The target was the flagellar hook-basal body complex protein FliE from a Deltaproteobacteria bacterium.

Target sequence: MKVQLDPKIFEPTSPLQPRRASAKDFSEVLKEAIKEVNRLQLEADKAMEDLALGKGDLHNTIIAVEKAEISFRLMMQIRNKLIRAYEEVMRMQL

Starting binder sequence: MSEENKRIFLRFYDSFAKAAGGEELTEEQKEAFGELLQLYEESPEEEKEIIAEILKVFAKAFEAAQ

Predicted starting complex, target first:
């Protein structure tokens, strides 16, 4: 076994910003994007509540609910494809 | 595909590639992008607009991470 006093011991094993986006940062980006899309679901819920209170419009409420449901399905499809594309970077992710 | 939606796809592509840490996509990344384009093209017009909105959200999130 050799003693290493290599100059590289003064540098981080991983650069301070390894590859611009680490697996951890990418996972947080996905989480943030999912939260942004979930706001469409909250808007649909609000539209349904407003309709029940006599404040809304049935046609627009139906459109908002359908948009939220489709958006969730499409978002999950996109998320799954992106996770596959970043598999090497995200190997610790679900 | 409308011009606006083309711009959204290009914006997403660029942010996606930068977030992956390289300028050239790996084979898996190219495949994922192709699958997203196919999903868009096969979807009804109403869903095409929703896909574009979702991709814009992802693009903004990737850009913010940089």
């Amino acid at each position: 076994m050799k003693v290493q006093l290599d100059p590289k011991i003064f540098e981080p094993t991983s650069p301070l910003q390894p590859r611009r986006a680490s697996a951890k940062d990418f996972s947080e980006v996905l989480k943030e994007a999912i939260k942004e899309v979930n706001r469409l679901q909250l808007e649909a819920d609000k539209a349904m509540e407003d309709l029940a209170l006599g404040k809304g419009d049935l046609h627009n409420t139906i459109i908002a609910v359908e948009k939220a449901e489709i958006s969730f399905r499409l978002m999950m499809q996109i998320r799954n494809k992106l996770i596959r594309a970043y598999e090497e970077v995200m190997r610790m992710q679900l | 595909m409308s011009e606006e939606n083309k711009r959204i796809f290009l914006r997403f592509y660029d942010s996606f590639a930068k977030a992956a840490g390289g300028e050239e996509l790996t084979e898996e990344q190219k495949e994922a992008f192709g699958e997203l384009l196919q999903l868009y093209e096969e979807s009804p017009e109403e869903e095409k607009e929703i896909i574009a909105e979702i991709l814009k959200v992802f693009a903004k999130a990737f850009e913010a991470a940089q």

All structures described here were computed models of the binder with its target, and all binding outcomes were predicted from them rather than measured.

The first mutant carried V57L, in the third helix of the binder, where valine lay against target residues A33 and E36. It outperformed the starting design in silico and became the reference, the design on which further edits were made and against which they were judged. Leucine met the same two residues, while binder A32 lost its contact with target K81. The longer side chain may have fitted this surface more closely, although no new partner explained the gain.

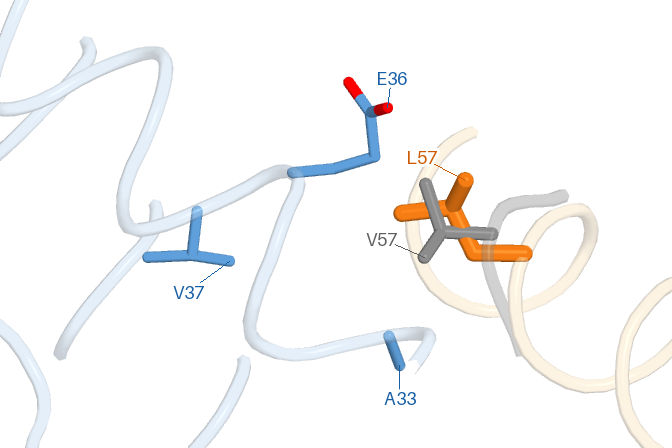
The V57L edit beside target A33, E36 and V37, with the old side chain in gray, the new one in orange and target residues in blue. Here and below, any dashes link polar atoms that lie close in one sampled model; a bond that most other predictions lack is treated as absent in the text.

A20V altered an alanine in the binder's first helix that touched target V89 and formed a backbone hydrogen bond with target Q93. The edit was predicted to weaken binding and was not kept. Valine held no lasting contact with the target, which suggested that its branched side chain could not be accommodated where a methyl group had allowed a close approach.

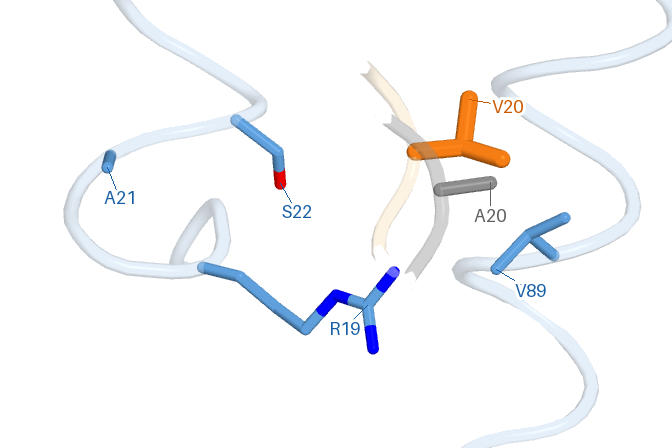
The A20V edit, shown with target R19, A21, S22 and V89.

The next mutant combined L39N in the second helix with I51M in the third. Both original residues rested against target L74, and the leucine also reached target Q77. This mutant underperformed the reference by a wide margin in silico and could not be placed on the target with confidence. A polar asparagine was probably a poor partner for the target leucine, but its effect could not be separated from that of the more flexible methionine.

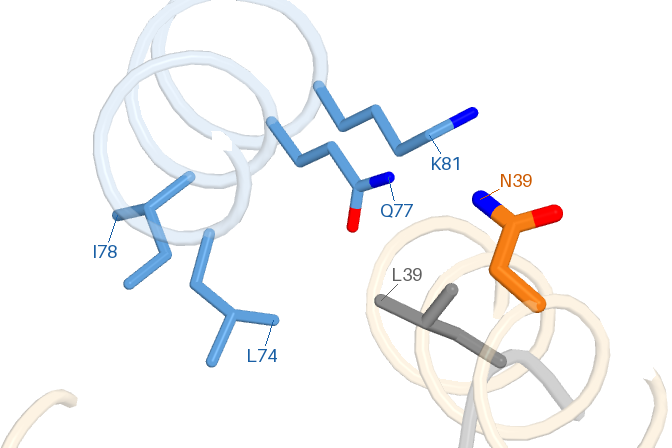
The L39N edit among target L74, Q77, I78 and K81.

Q29E, L57F and F58I were made together. In the reference, binder Q29 touched target V89, binder L57 met target A33 and E36, and binder F58 lay among target V29, L30, A33, M75, I78 and L82. Binding was predicted to weaken greatly, and no reliable arrangement of the complex emerged. Loss of the ring that spanned two target helices was a plausible cause, though the added charge or the extra bulk next door could also have contributed.

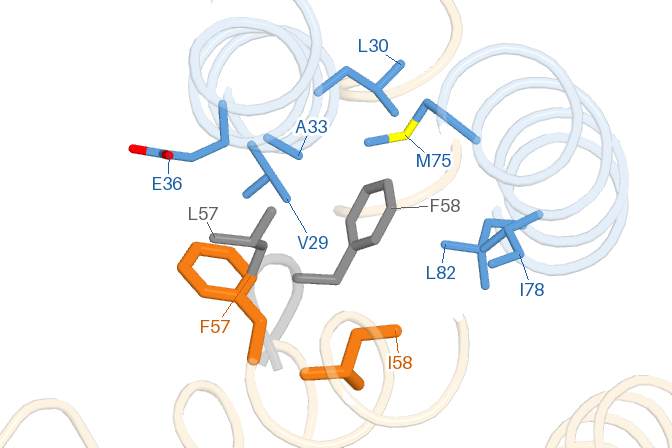
F58I and L57F, laid onto the reference pose, with target V29, L30, A33, E36, M75, I78 and L82.

A19F in the first helix was paired with E28K in the second. The alanine had only grazed target A21, and the glutamate had sat against the like charge of target E88. The pair was predicted to strengthen binding, and both edits passed into the reference. The new phenylalanine contacted target A21, D25, F26, V29 and Y86, the lysine just brushed target A85, and binder L39 lost touch with target L74. Covering a partly aromatic patch and relieving a charge repulsion could each have helped.

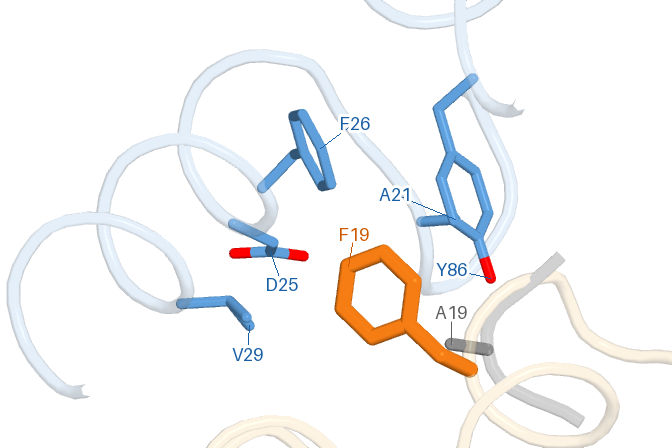
The A19F edit with target A21, D25, F26, V29 and Y86.

L36I replaced a second-helix leucine that lay against target I78 and K81. Predicted binding was essentially unchanged, and the reference was retained. Isoleucine kept the contact with target K81 but exchanged I78 for L82, while binder L39 regained target L74. One hydrophobic contact appeared to have been traded for another of similar worth.

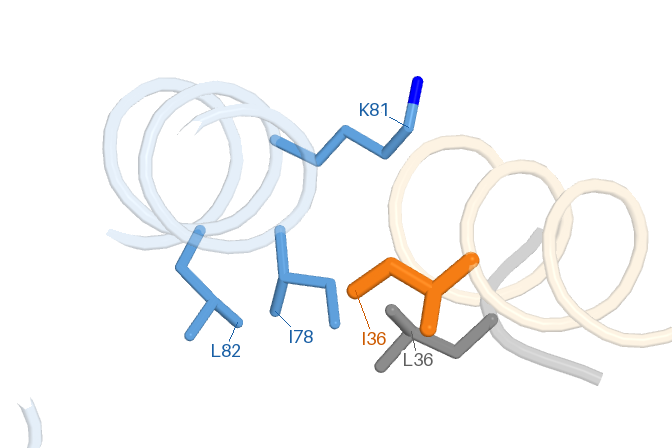
The L36I edit next to target I78, K81 and L82.

Another mutant carried F19Q, I54N and F58I. Binder F19 had covered the patch around target F26 and Y86, binder I54 had met target L74, M75 and I78, and binder F58 had bridged the two target helices. In silico, the mutant severely underperformed the reference, and its position on the target was uncertain. Two amides and a smaller aliphatic side chain presumably matched these largely nonpolar surfaces poorly, although no single edit could be blamed.

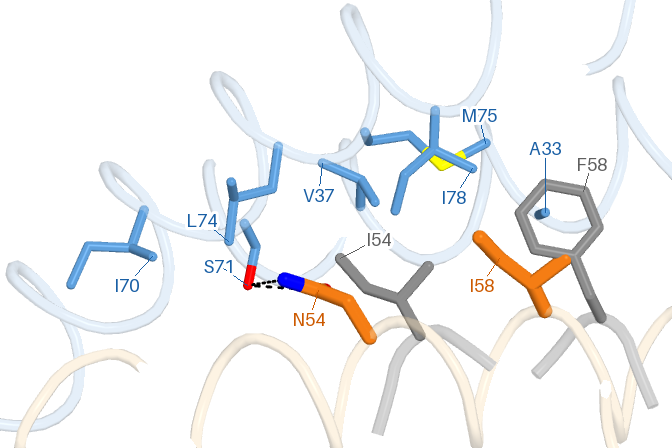
F58I and I54N, shown with target A33, V37, I70, S71, L74, M75 and I78.

I54L, on its own, changed the branching of the third-helix side chain that contacted target L74, M75 and I78. The mutant performed on a par with the reference in silico and was not adopted. Leucine retained all of those partners, and binder A61 gained a contact with target E32. The site seemed to accept either shape of an aliphatic side chain of this size.

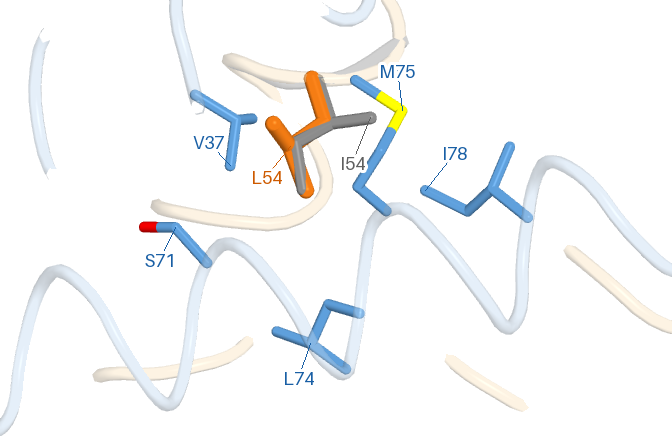
The I54L edit, with the reference binder laid onto the new pose, beside target V37, S71, L74, M75 and I78.

F19A was then combined with E47N and A52L. Binder F19 had occupied the patch around target F26, and binder E47 had lain against target I70 and L74 while forming a salt bridge with R73. Binder A52 had no regular partner on the target. A large weakening of binding was predicted. Neither the new alanine nor the leucine engaged the target steadily, the asparagine only skimmed target I70 and L74, and binder L55 lost target I78. Removing both the ring and the salt bridge probably outweighed the contacts gained elsewhere.

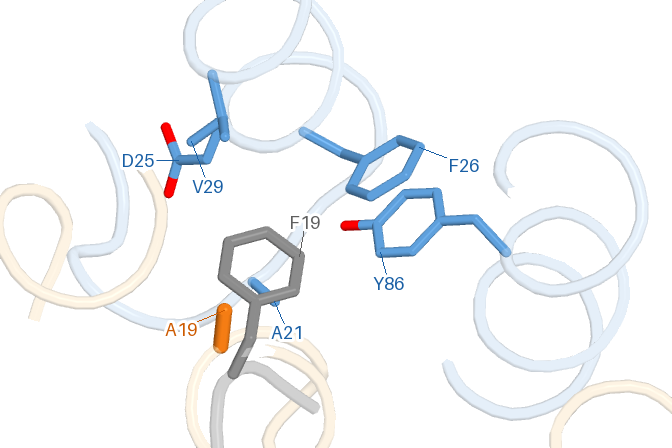
The F19A edit facing target A21, D25, F26, V29 and Y86.

F58V and Q66E changed, respectively, the ring seated among target L30, A33, M75, I78 and L82 and the binder's last residue, which had no persistent target contact. The mutant markedly underperformed the reference in silico. Valine made only glancing contact with target V29, A33 and L82, and the glutamate remained unengaged. The contacts pointed to an underfilled hydrophobic site as the likelier cause, though neither edit was tested alone.

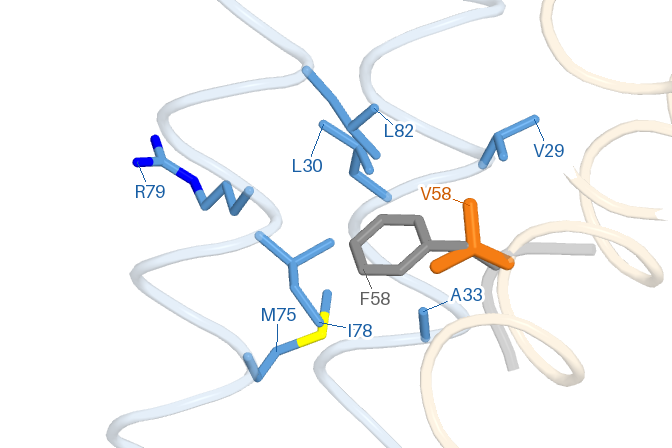
The F58V edit amid target V29, L30, A33, M75, I78, R79 and L82.

F16D substituted a first-helix phenylalanine that contacted target L82, A85 and Y86 and made a backbone hydrogen bond with the last of these. The edit was predicted to weaken binding sharply, and the model gave no dependable placement of the binder. Aspartate probably failed both to cover this surface and to repay the cost of withdrawing its charge from water.

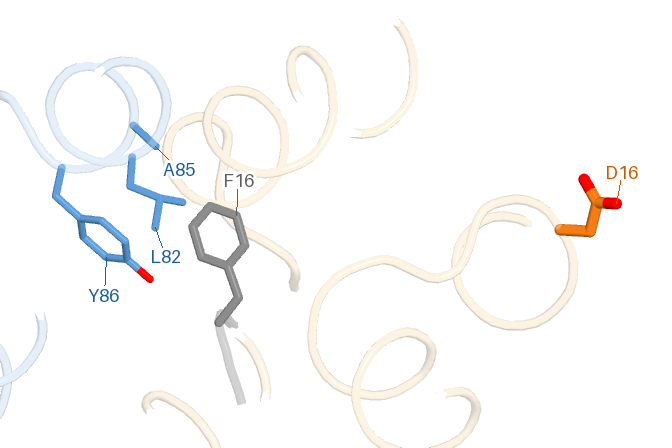
F16D, laid onto the reference pose, with target L82, A85 and Y86.

Q66W placed tryptophan at the binder's C-terminus, where glutamine had made no sustained contact with the target. The mutant underperformed the reference in silico. Tryptophan likewise found no steady partner, and the only other change was a new contact between binder A61 and target E32. The contacts did not explain this result.

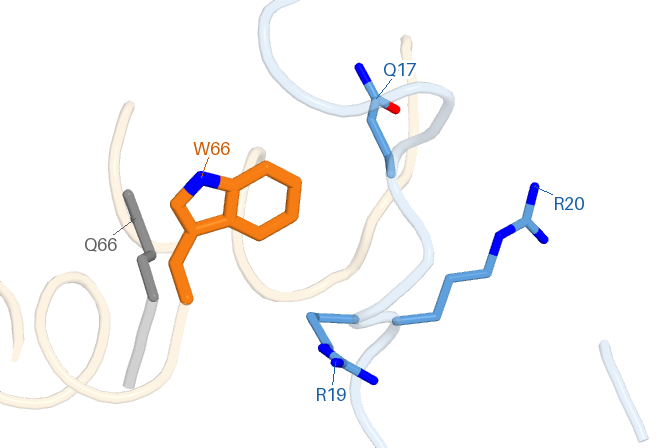
The Q66W edit, shown with target Q17, R19 and R20.

E53D, I54V and L55D altered consecutive residues of the third helix. Binder E53 had no stable target contact, whereas binder I54 met target L74, M75 and I78, and binder L55 also leaned on target I78. Together the edits were predicted to weaken binding greatly, leaving the geometry of the complex unresolved. A charge beside target I78 and a shorter neighbor may have disrupted the hydrophobic contact, and two aspartates may also have destabilized the helix.

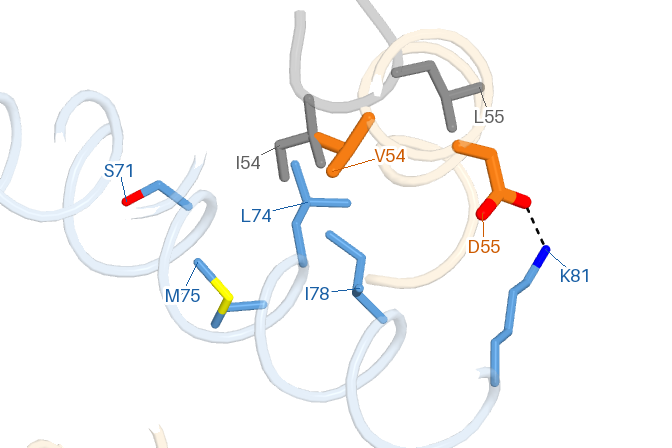
I54V and L55D alongside target S71, L74, M75, I78 and K81.

K28W exchanged the second-helix lysine that lightly touched target A85. This mutant underperformed the reference heavily in silico. Tryptophan lay against target E88 and formed a hydrogen bond with it, while binder F19 lost target A21. Removing a positive charge near an acidic target residue may have been costly, but the contacts did not account for so large a decline.

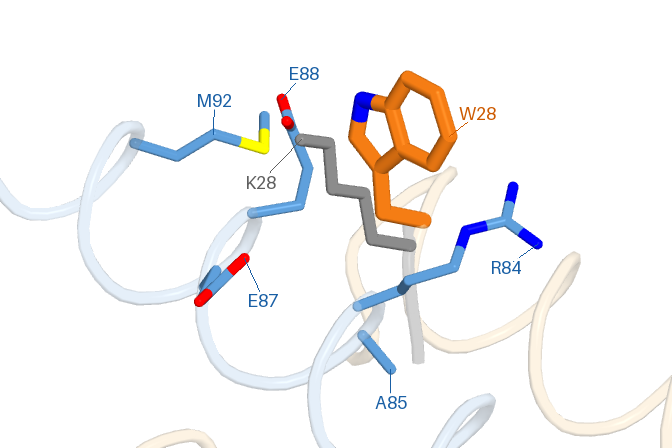
The K28W edit near target R84, A85, E87, E88 and M92.

E23L, A32V and L36I were introduced together. Binder E23, in a loop, had no consistent target partner. In the second helix, binder A32 grazed target K81 and A85, and binder L36 contacted target I78 and K81. The mutant outperformed the reference in silico and replaced it, carrying all three edits forward. Valine settled against target K81, R84 and A85, isoleucine kept only K81, and the loop leucine stayed unengaged. Binder A20 also gained target V89, and binder T26 gained target E88 and M92. Since L36I alone had been neutral, fuller packing by the valine was a reasonable explanation, but it was not isolated from the other edits.

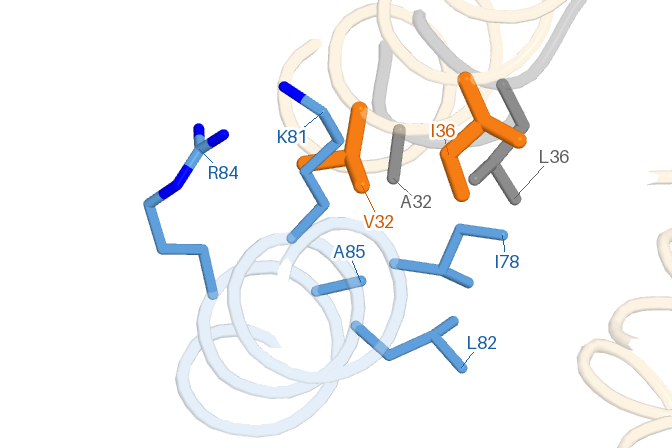
A32V and L36I with target I78, K81, L82, R84 and A85.

In this new reference, F19V replaced the ring that contacted target A21, D25, F26, V29 and Y86. Binding was predicted to weaken. Valine held none of these contacts, and although binder F16 picked up target F26 and L82, binder Q29 lost its hydrogen bond to the backbone of target A85. This single edit suggested that hydrophobicity was insufficient at binder position 19 without the size to reach the patch.

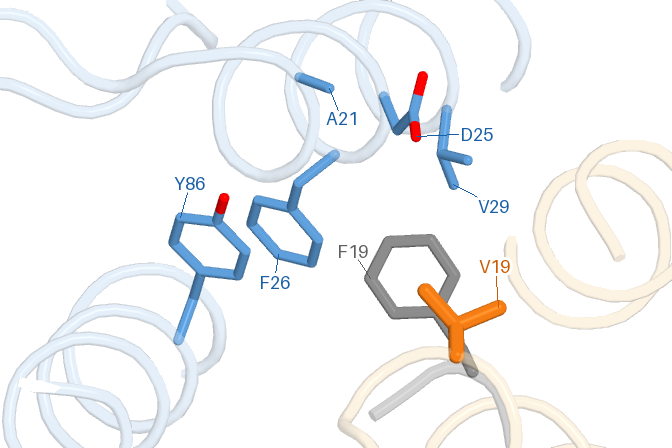
The F19V edit beside target A21, D25, F26, V29 and Y86.

F12R changed a first-helix phenylalanine whose only target partner was L82. The prediction was for a severe weakening of binding, and no trustworthy bound orientation was obtained. A charged side chain was probably ill suited to the target leucine, and the ring may also have supported the packing of the binder's own helices.

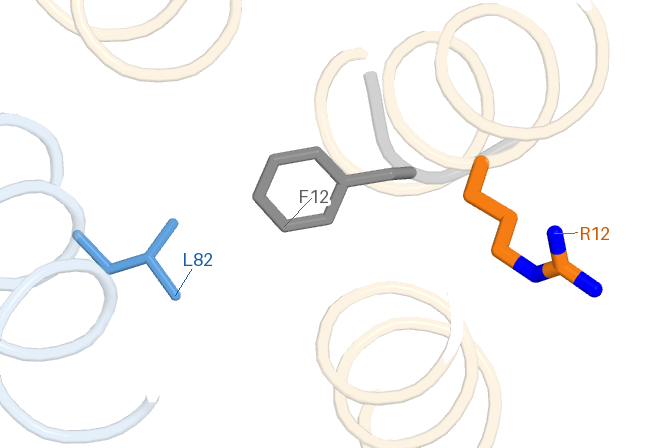
The F12R edit next to target L82.

F19A, V32A and E35D were combined in one mutant. Binder F19 had covered the patch around target F26, binder V32 had met target K81, R84 and A85, and binder E35 had formed salt bridges with target K81 and R84. The mutant greatly underperformed the reference in silico. The binder shifted on the target, both alanines made only marginal contacts, and aspartate touched target K81 without either salt bridge. Contacts with target E88, V89 and M92 were also lost. The shorter side chains probably lacked the necessary reach, although their separate shares were unknown.

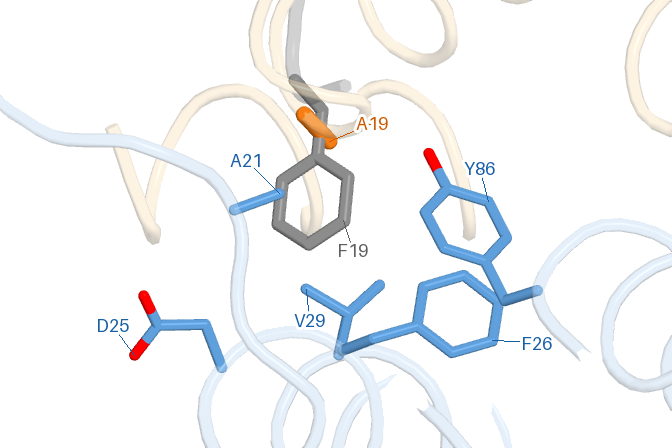
The F19A edit of this mutant, with target A21, D25, F26, V29 and Y86.

I54V removed one carbon from the binder isoleucine lying against target L74, M75 and I78. The edit was predicted to weaken binding and was not retained. Valine kept target M75 and I78 but no longer reached L74. Given that leucine had been tolerated here, side-chain size appeared to matter more than branching.

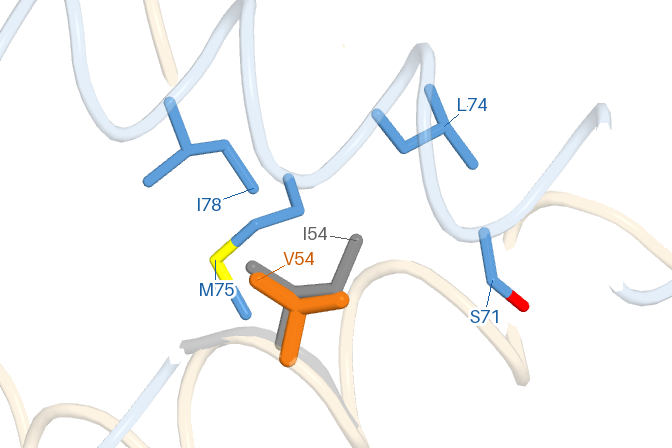
The I54V edit among target S71, L74, M75 and I78.

The best design overall was therefore the reference carrying A19F, E23L, E28K, A32V, L36I and V57L. It far outperformed the starting design in silico, and its interface was modeled with confidence.

Final binder sequence: MSEENKRIFLRFYDSFAKFAGGLELTEKQKEVFGEILQLYEESPEEEKEIIAEILKLFAKAFEAAQ

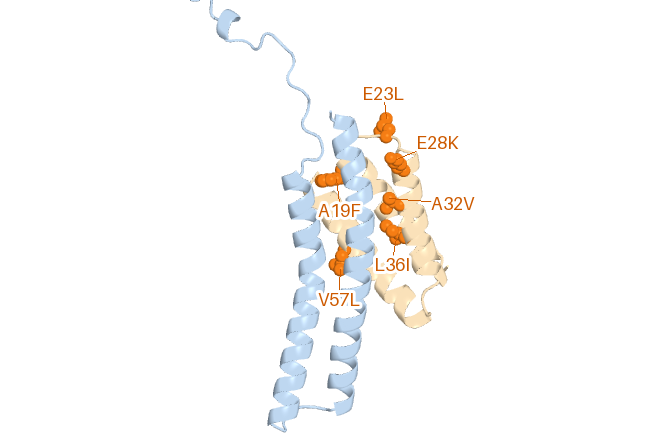
The whole final complex, with the target in pale blue, the binder in pale orange and side chains that differ from the start as orange spheres.

Taken together, the predictions favored a binder that covered the nonpolar faces of two FliE helices with large hydrophobic side chains. Single edits supported phenylalanine at binder positions 12 and 16, near target L82 and A85, and at position 19, where the ring reached target F26, V29 and Y86. Combined edits suggested the same for binder F58, between target L30 and A33 on one helix and M75, I78 and L82 on the other. Binder position 54 was best served by isoleucine or leucine, within an aliphatic group that included binder L39, I51 and L55 and faced the target from L74 to I78.

Around this core, the predictions favored leucine over valine at binder position 57 and alanine over valine at position 20. On the less direct evidence of combined edits, they also favored valine at binder position 32 and glutamates at 35 and 47, the former paired with target K81 and R84 and the latter with target R73. Lysine was preferred to tryptophan at binder position 28, near target E88, and possibly to glutamate as well. The changes to avoid, by these predictions, were charged or polar residues in the hydrophobic core, shortened side chains at the aromatic and salt-bridging positions, and added bulk at binder positions 20, 28 and 66.